Biochemist: The target is a bacterial lysozyme, with this sequence: MRASVSSKFLDFTKPLEGYVEYMYADIKGLVTVGIGNLIDPVNTATSLPFVDKKTGRRATKQEIVAEWNLIKDPRGTRGLARKGHRACAPLTKLRLTEAAIHDLCERKLNSNEANLKKVTEFQAFDSWPADAQLALLSMAWAMGPGFASAGKWPKFRKACGAMDFDAAAANCQMSTTGNPGLIKRNTENQTLLRNAAAVLAGEADGFYNRETLYWPQINAKPVAM

The starting minibinder is: GIEFSKDEFDDFFDSLFIENYGKEDYNGEFDEDVESPEEDNKALKAYFVEGSVSLDSLSPSAQEAIRFLESVMRDYFEENGKDSFLEYLESIS

Co-folded model of the target and the binder:
Amino acid sequence: MRASVSSKFLDFTKPLEGYVEYMYADIKGLVTVGIGNLIDPVNTATSLPFVDKKTGRRATKQEIVAEWNLIKDPRGTRGLARKGHRACAPLTKLRLTEAAIHDLCERKLNSNEANLKKVTEFQAFDSWPADAQLALLSMAWAMGPGFASAGKWPKFRKACGAMDFDAAAANCQMSTTGNPGLIKRNTENQTLLRNAAAVLAGEADGFYNRETLYWPQINAKPVAM
Amino acid sequence: GIEFSKDEFDDFFDSLFIENYGKEDYNGEFDEDVESPEEDNKALKAYFVEGSVSLDSLSPSAQEAIRFLESVMRDYFEENGKDSFLEYLESIS
């Protein structure tokens, strides 16, 4: 991905996903941390550098497993999946540092990019305007990098394969039923894809370039001299 | 050689499936001609975990999903030193 995208991804994603330093259950009962980072099953959590919230001491594997199982709530007796992440704050003694969350997010972002490029219509990803790259990475963060495989999202895939980012913007909407947090993500993704279309339309005249991230809003073109 | 654990592979399969497809229940829009996420999961498990189907017996969309996830699993197992799982993937390829 372009340097402008990687440097801005966390600022883009935090308002959409939240920022949570402790383990919590998401709406599906999957154990989560950071900026919507799944740490389920438990082996994905035990590799992370959790620390005690009060002392800053590195947690043992056994302490991580014990807290993970508490938050997993396998019998559903606490209802944690339905209460939001704040219900987990008083139950948890462990957290990740900001640096650890940023490292976790950077690794996920790089992994998602690699996996997205396995989809035929996304193979030209490195040549896309920065705003289009961020839009696709945003969709993969919400749905996983396999979201468009298996013949899924055929209109969006076709648009991306043709680098027709206006058509991609018209066909990038995720269902918001039961998940109002996706309303803002859909709006941001459409803005990004429309910015990318404007970059391609204006780059030959020198008004825009593909390396620059124009999010949140592309400026009006200068008047031709 | 390296001992292969089918239960450990099944756990990694579930993790990688959720990471790559599990959030589609948050609402990927589907065209009328595509299989549901649940049907895709069944085909992938029948191929990777159960070994109960051949690739050629599956729909073109399921074949695409299998090729995608196989490539994801190879990259993950190479990066994490899971040689027994790589050998298993070779054996079913």

Structural biologist: All structures and binding changes here are computed predictions, not measurements.

Biochemist: With the starting design as the reference, what does F68V in the binder's third helix do?

Structural biologist: It is expected to hurt badly. The F68 ring lies against target N115, K118, V119, G146 and S149, and with valine there is no reliable binding arrangement. Valine is probably too short to cover that patch.

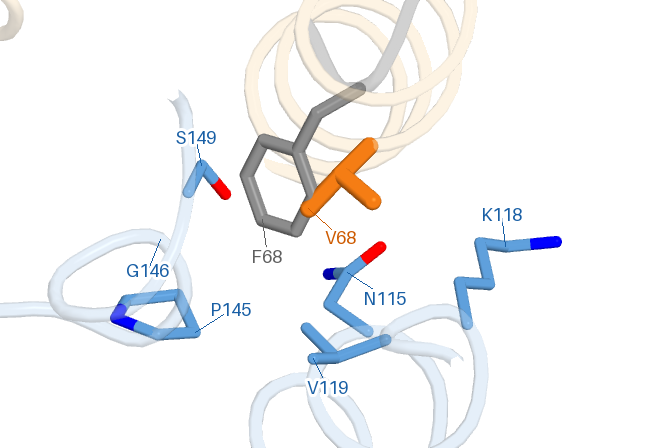
F68V, with the old side chain gray, the new one orange, and target residues including N115, K118 and V119 blue. Each close-up shows one of several predicted models, with close polar atoms joined by dashes; some don't hold up in repeat predictions, and the text doesn't count them.

Biochemist: What about N20D/K23V, in the first helix and the following loop?

Structural biologist: The pair is expected to hurt greatly, leaving the binder's placement uncertain. Binder N20 touches target P145 and shares a backbone hydrogen bond with G146. Binder K23 rests on target L38 and M143, near the similarly charged K108. Any relief of that repulsion seems insufficient, but I can't separate the swaps.

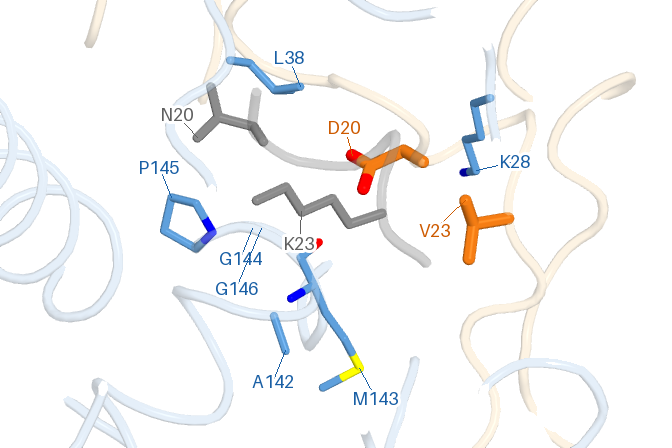
N20D/K23V laid onto the reference pose, near target L38, M143, P145 and G146.

Biochemist: And E24G, in that loop?

Structural biologist: It too is expected to hurt a lot, and no convincing complex emerges. Binder E24 only grazes target M143, so contacts don't explain this. Glycine may make the loop too flexible.

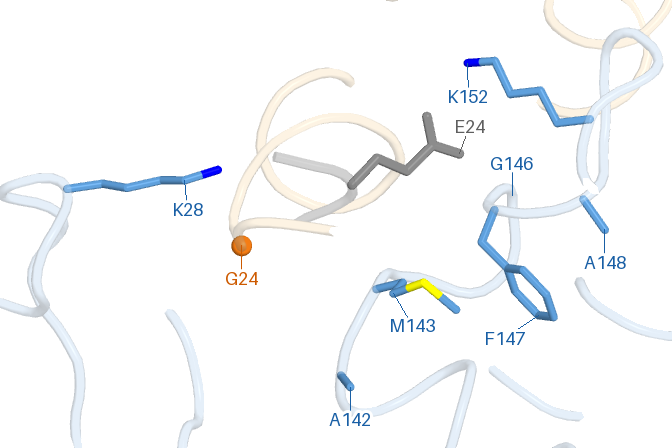
E24G laid onto the reference pose, near target K28, M143 and K152.

Biochemist: How does N27R/V72D fare?

Structural biologist: This candidate is expected to hurt severely, with no dependable pose. In the loop, binder N27 shares a backbone hydrogen bond with target S175, while V72 in the third helix leans on target N115. Both positions become charged, and either could be responsible.

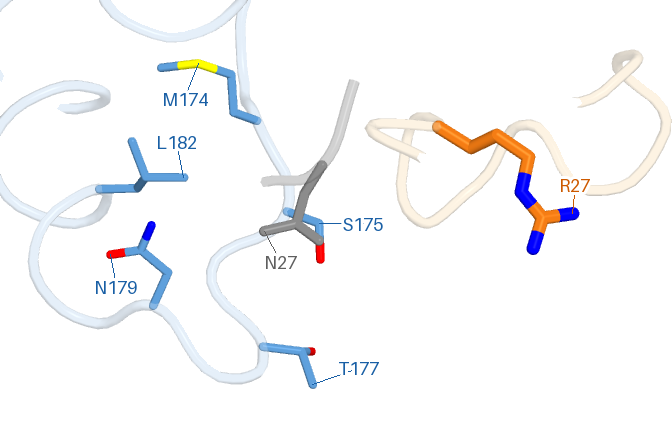
N27R laid onto the reference pose, near target M174, S175 and N179.

Biochemist: What if the swap is N27F alone?

Structural biologist: That is expected to make little difference. The ring meets target K152 in place of the S175 contacts, and binder P37 and A65 pick up target K152 and A150, respectively. Gains may offset losses, and the reference stays.

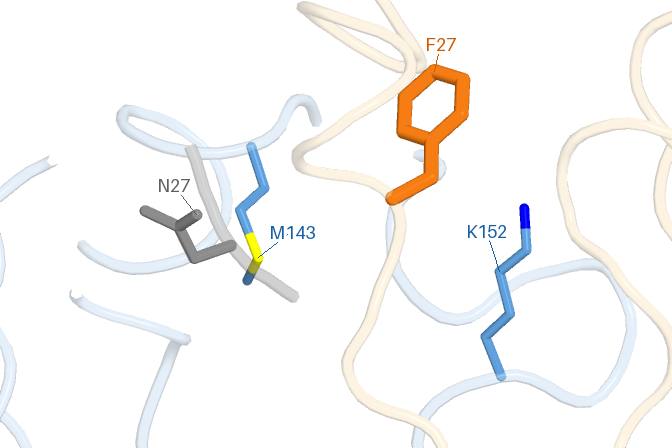
N27F near target M143 and K152, with the old binder laid onto the new pose.

Biochemist: What happens with E24G/F68Y?

Structural biologist: Together they are expected to hurt heavily, and the binder can't be placed with confidence. Tyrosine adds a hydroxyl to a closely surrounded ring, but E24G already does poorly alone, so the tyrosine's share is unknown.

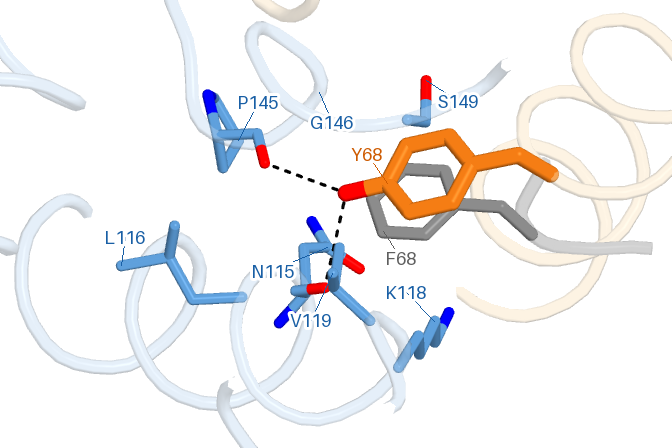
F68Y among target N115, K118, V119 and S149.

Biochemist: And S15R, in the first helix?

Structural biologist: Binding is expected to stay about the same. Arginine keeps serine's contact with target P41 and reaches T44, while binder A65 meets target A150. The extra reach apparently adds little, and the swap isn't kept.

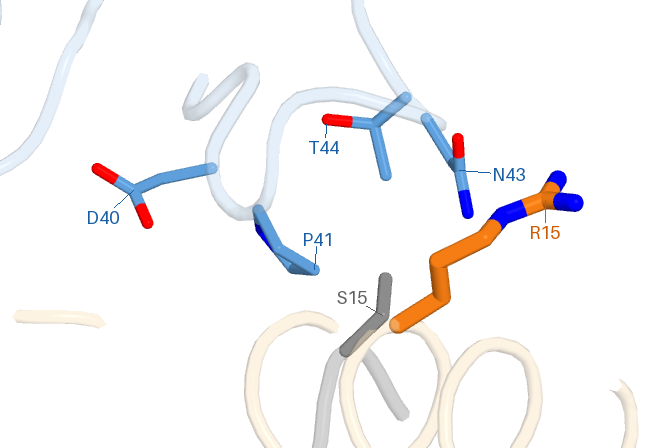
S15R beside target D40, P41, N43 and T44.

Biochemist: What about Y21L, further along that helix?

Structural biologist: It is expected to hurt sharply, leaving no trustworthy pose. Binder Y21 lies on target G146 and hydrogen-bonds to S149. Leucine has neither the flat ring nor the hydroxyl, and either loss could matter.

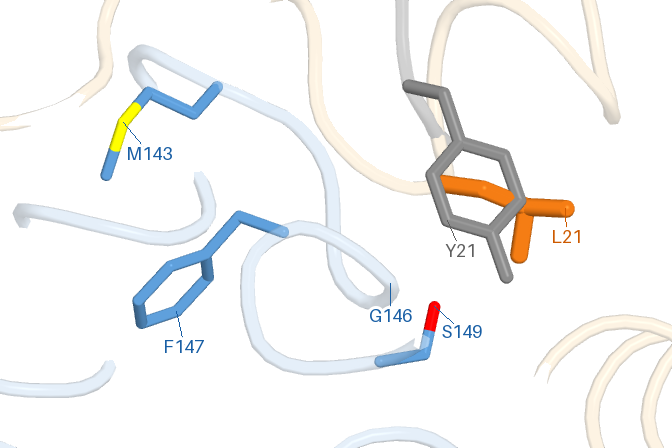
Y21L near target M143, G146 and S149.

Biochemist: What does G28F do in the binder's loop?

Structural biologist: It is expected to be roughly neutral, so it isn't kept. Glycine skims target M143 and W153, and phenylalanine only brushes S175. Binder N27, F30 and V34 lose some packing, with little apparent cost.

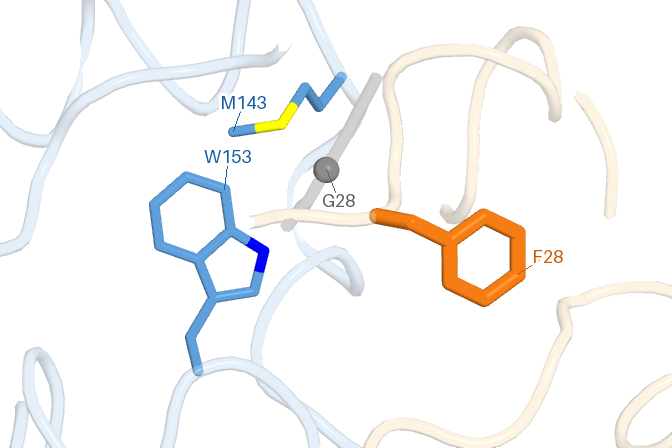
G28F near target M143 and W153.

Biochemist: And G28S at the same position?

Structural biologist: This one is expected to help, and it becomes the reference. Serine hydrogen-bonds to the backbone of target Q173 and touches S175. Binder N27 gives up its packing on S175, while binder Y26 gains a backbone hydrogen bond there and settles against target N179 and L182. The small hydroxyl may anchor the loop in a way neither glycine nor phenylalanine can.

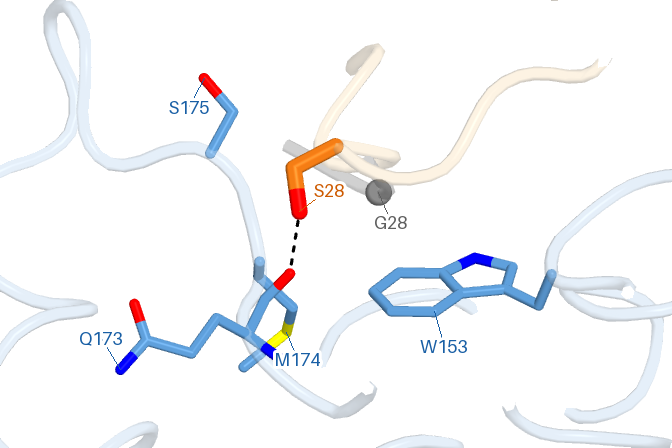
G28S near target Q173, M174 and S175, with the old binder laid onto the new pose.

Biochemist: With G28S carried forward, how does F68H compare?

Structural biologist: It is expected to hurt considerably. Histidine hydrogen-bonds to the backbone of target N115 and still touches K118 and S149, but no longer covers V119, P145 or G146. As with valine, the likely problem is losing a broad nonpolar face.

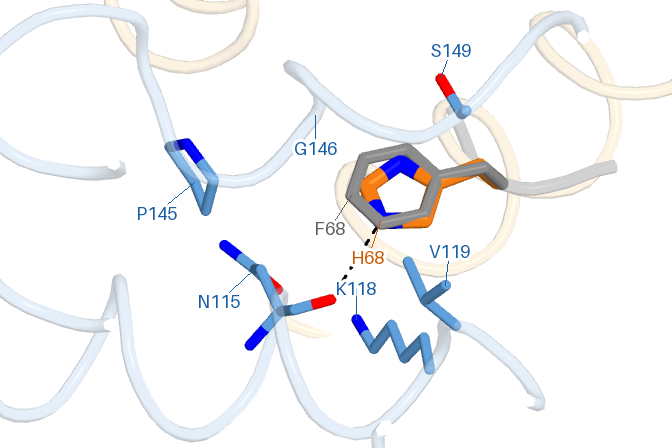
F68H among target N115, K118, V119 and P145.

Biochemist: What about P37D/V72W, in the second and third helices?

Structural biologist: The combination is expected to hurt badly. Binder D37 gains a salt bridge to target K152, and W72 touches target N115 as valine does. However, binder K23 loses its salt bridge to target D26, and binder Y26 leaves target M143 and N179. The loop's loosened hold may be the cost, though neither swap can be singled out.

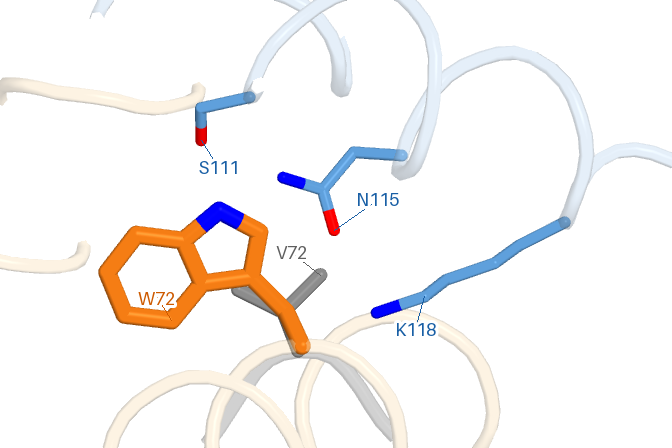
V72W beside target S111, N115 and K118.

Biochemist: How does E24G/F68Y do on this reference?

Structural biologist: Again it is expected to hurt greatly. The binder shifts, and Y68 has no stable contact with the target. Position 24 trades a faint touch on target K28 for one on M143. Binder Y26 loses target M143 and N179, and binder N27 loses its hydrogen bond to target W153. G28S evidently doesn't rescue the pair.

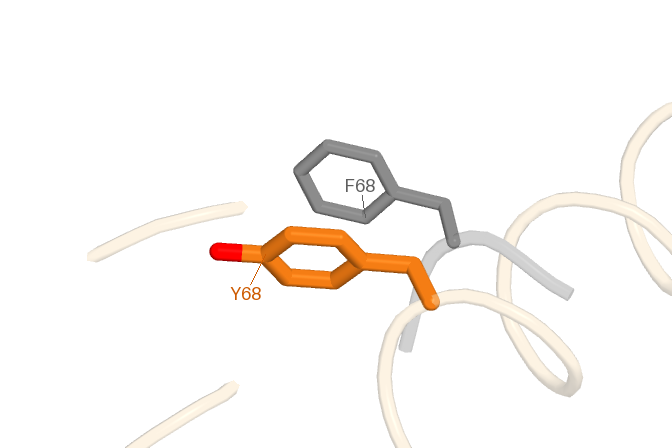
F68Y, with the old binder laid onto the new pose.

Biochemist: And the loop swap E29D?

Structural biologist: No real change is expected, and the reference stands. Both acids lie along target W153, P154 and K155 and hydrogen-bond to the backbone of K155 and F156. The shorter one seems to do the same job, although binder S28 stops packing against target S175.

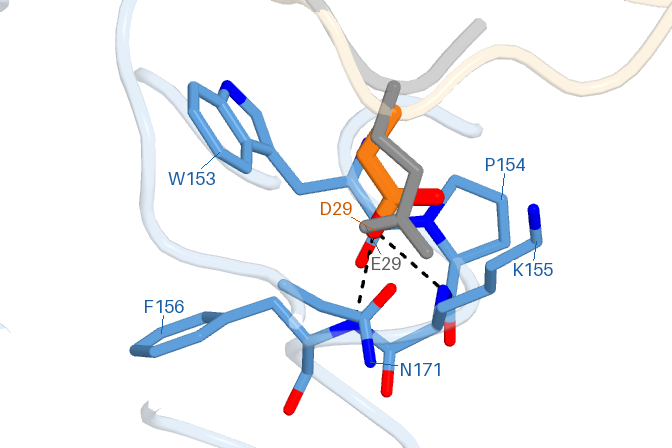
E29D beside target W153, P154, K155 and F156.

Biochemist: What does Y21E/F68L give?

Structural biologist: It is expected to hurt severely, with no credible docking. Both aromatic rings that meet target G146 and S149 are removed. That fits the single swaps at these positions, without showing which loss weighs more.

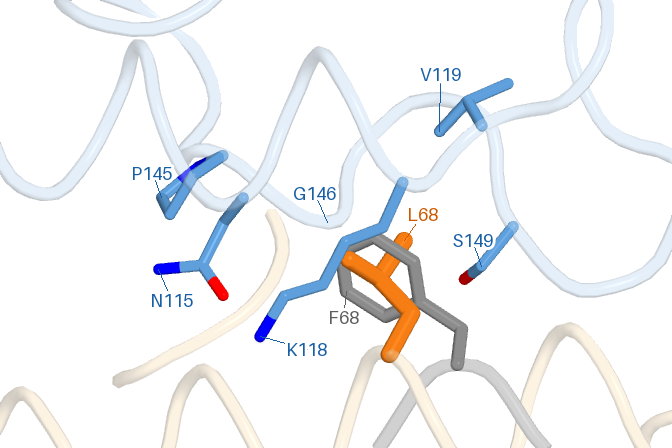
F68L among target N115, V119, G146 and S149.

Biochemist: How about D75I, in the third helix?

Structural biologist: That swap is expected to hurt a great deal. Binder D75 forms a salt bridge with target K118, whereas isoleucine touches target A114. Binder F68 loses its packing on K118, S71 its backbone hydrogen bond to it, and K23 its salt bridge to target D26. The acid may hold K118 in position for neighbouring contacts.

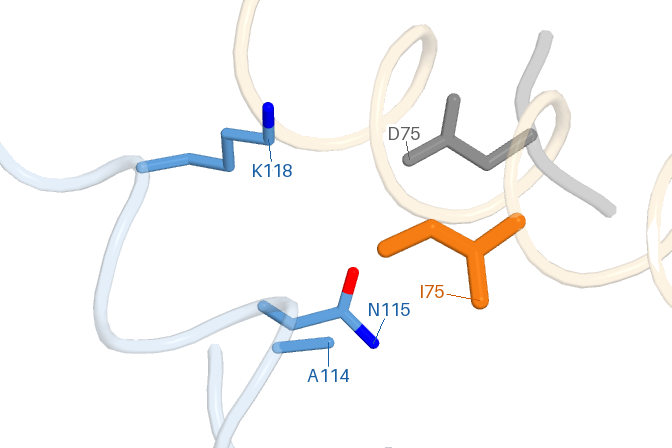
D75I near target A114, N115 and K118.

Biochemist: What about S15Y/D40I, in the first and second helices?

Structural biologist: This candidate is expected to help, and it becomes the reference. Binder S15 only grazes target P41 and T44, while tyrosine rests against both and L38. Binder position 40 exchanges a salt bridge to target K152 for packing on A150, and binder D25 now pairs with K152. Added nonpolar contact plausibly explains the gain, but neither swap is isolated.

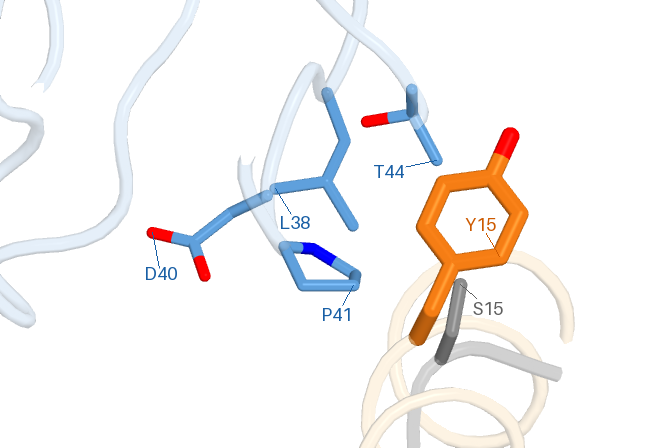
S15Y beside target L38, P41 and T44.

Biochemist: And P37R, in the second helix?

Structural biologist: It is expected to help, and it is kept. Arginine, like proline, makes only glancing contact with target K152, while binder E64 gains packing against target A150. These contacts don't clearly explain the improvement.

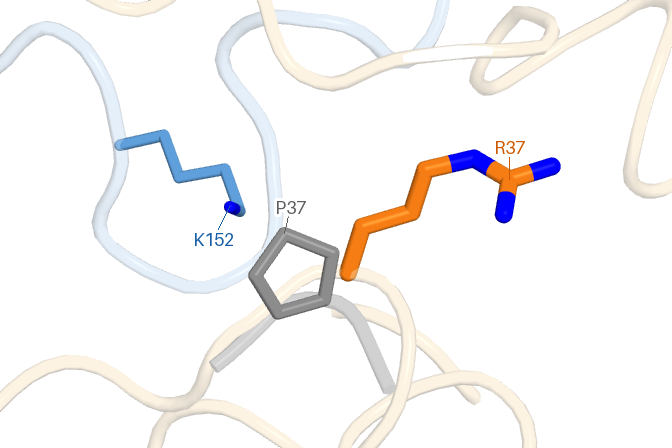
P37R near target K152.

Biochemist: Which candidate is best overall?

Structural biologist: The one carrying S15Y/G28S/P37R/D40I, which has a confidently modelled interface and is predicted to bind far better than the start. Its sequence is: GIEFSKDEFDDFFDYLFIENYGKEDYNSEFDEDVESREEINKALKAYFVEGSVSLDSLSPSAQEAIRFLESVMRDYFEENGKDSFLEYLESIS

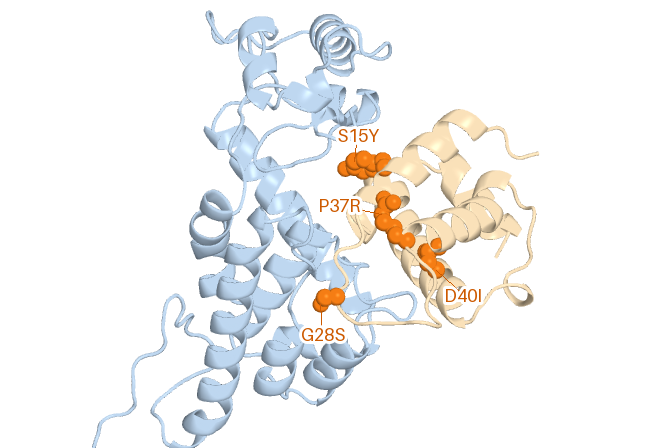
The whole final complex, with the target pale blue, the binder pale orange, and side chains that differ from the start as orange spheres.

Biochemist: So what does this target want from a binder?

Structural biologist: The predictions favor an aromatic core: phenylalanine at binder position 68 against target V119, P145 and G146, and tyrosine at 21 reaching target S149. Beside it, they favor an acid at 75 to pair with target K118.

In the binder's loop, they favor serine at 28 to bond with the target backbone at Q173, with Y26 lying against target M143, N179 and L182. Either acid serves at 29. Tyrosine at 15 and isoleucine at 40 are favored as a pair, and arginine at 37 for unclear reasons.

They argue against smaller or more polar replacements for binder F68, leucine at 21, glycine at 24 and isoleucine at 75. Binder N20, K23 and V72 are safest left alone, though that evidence comes only from paired swaps.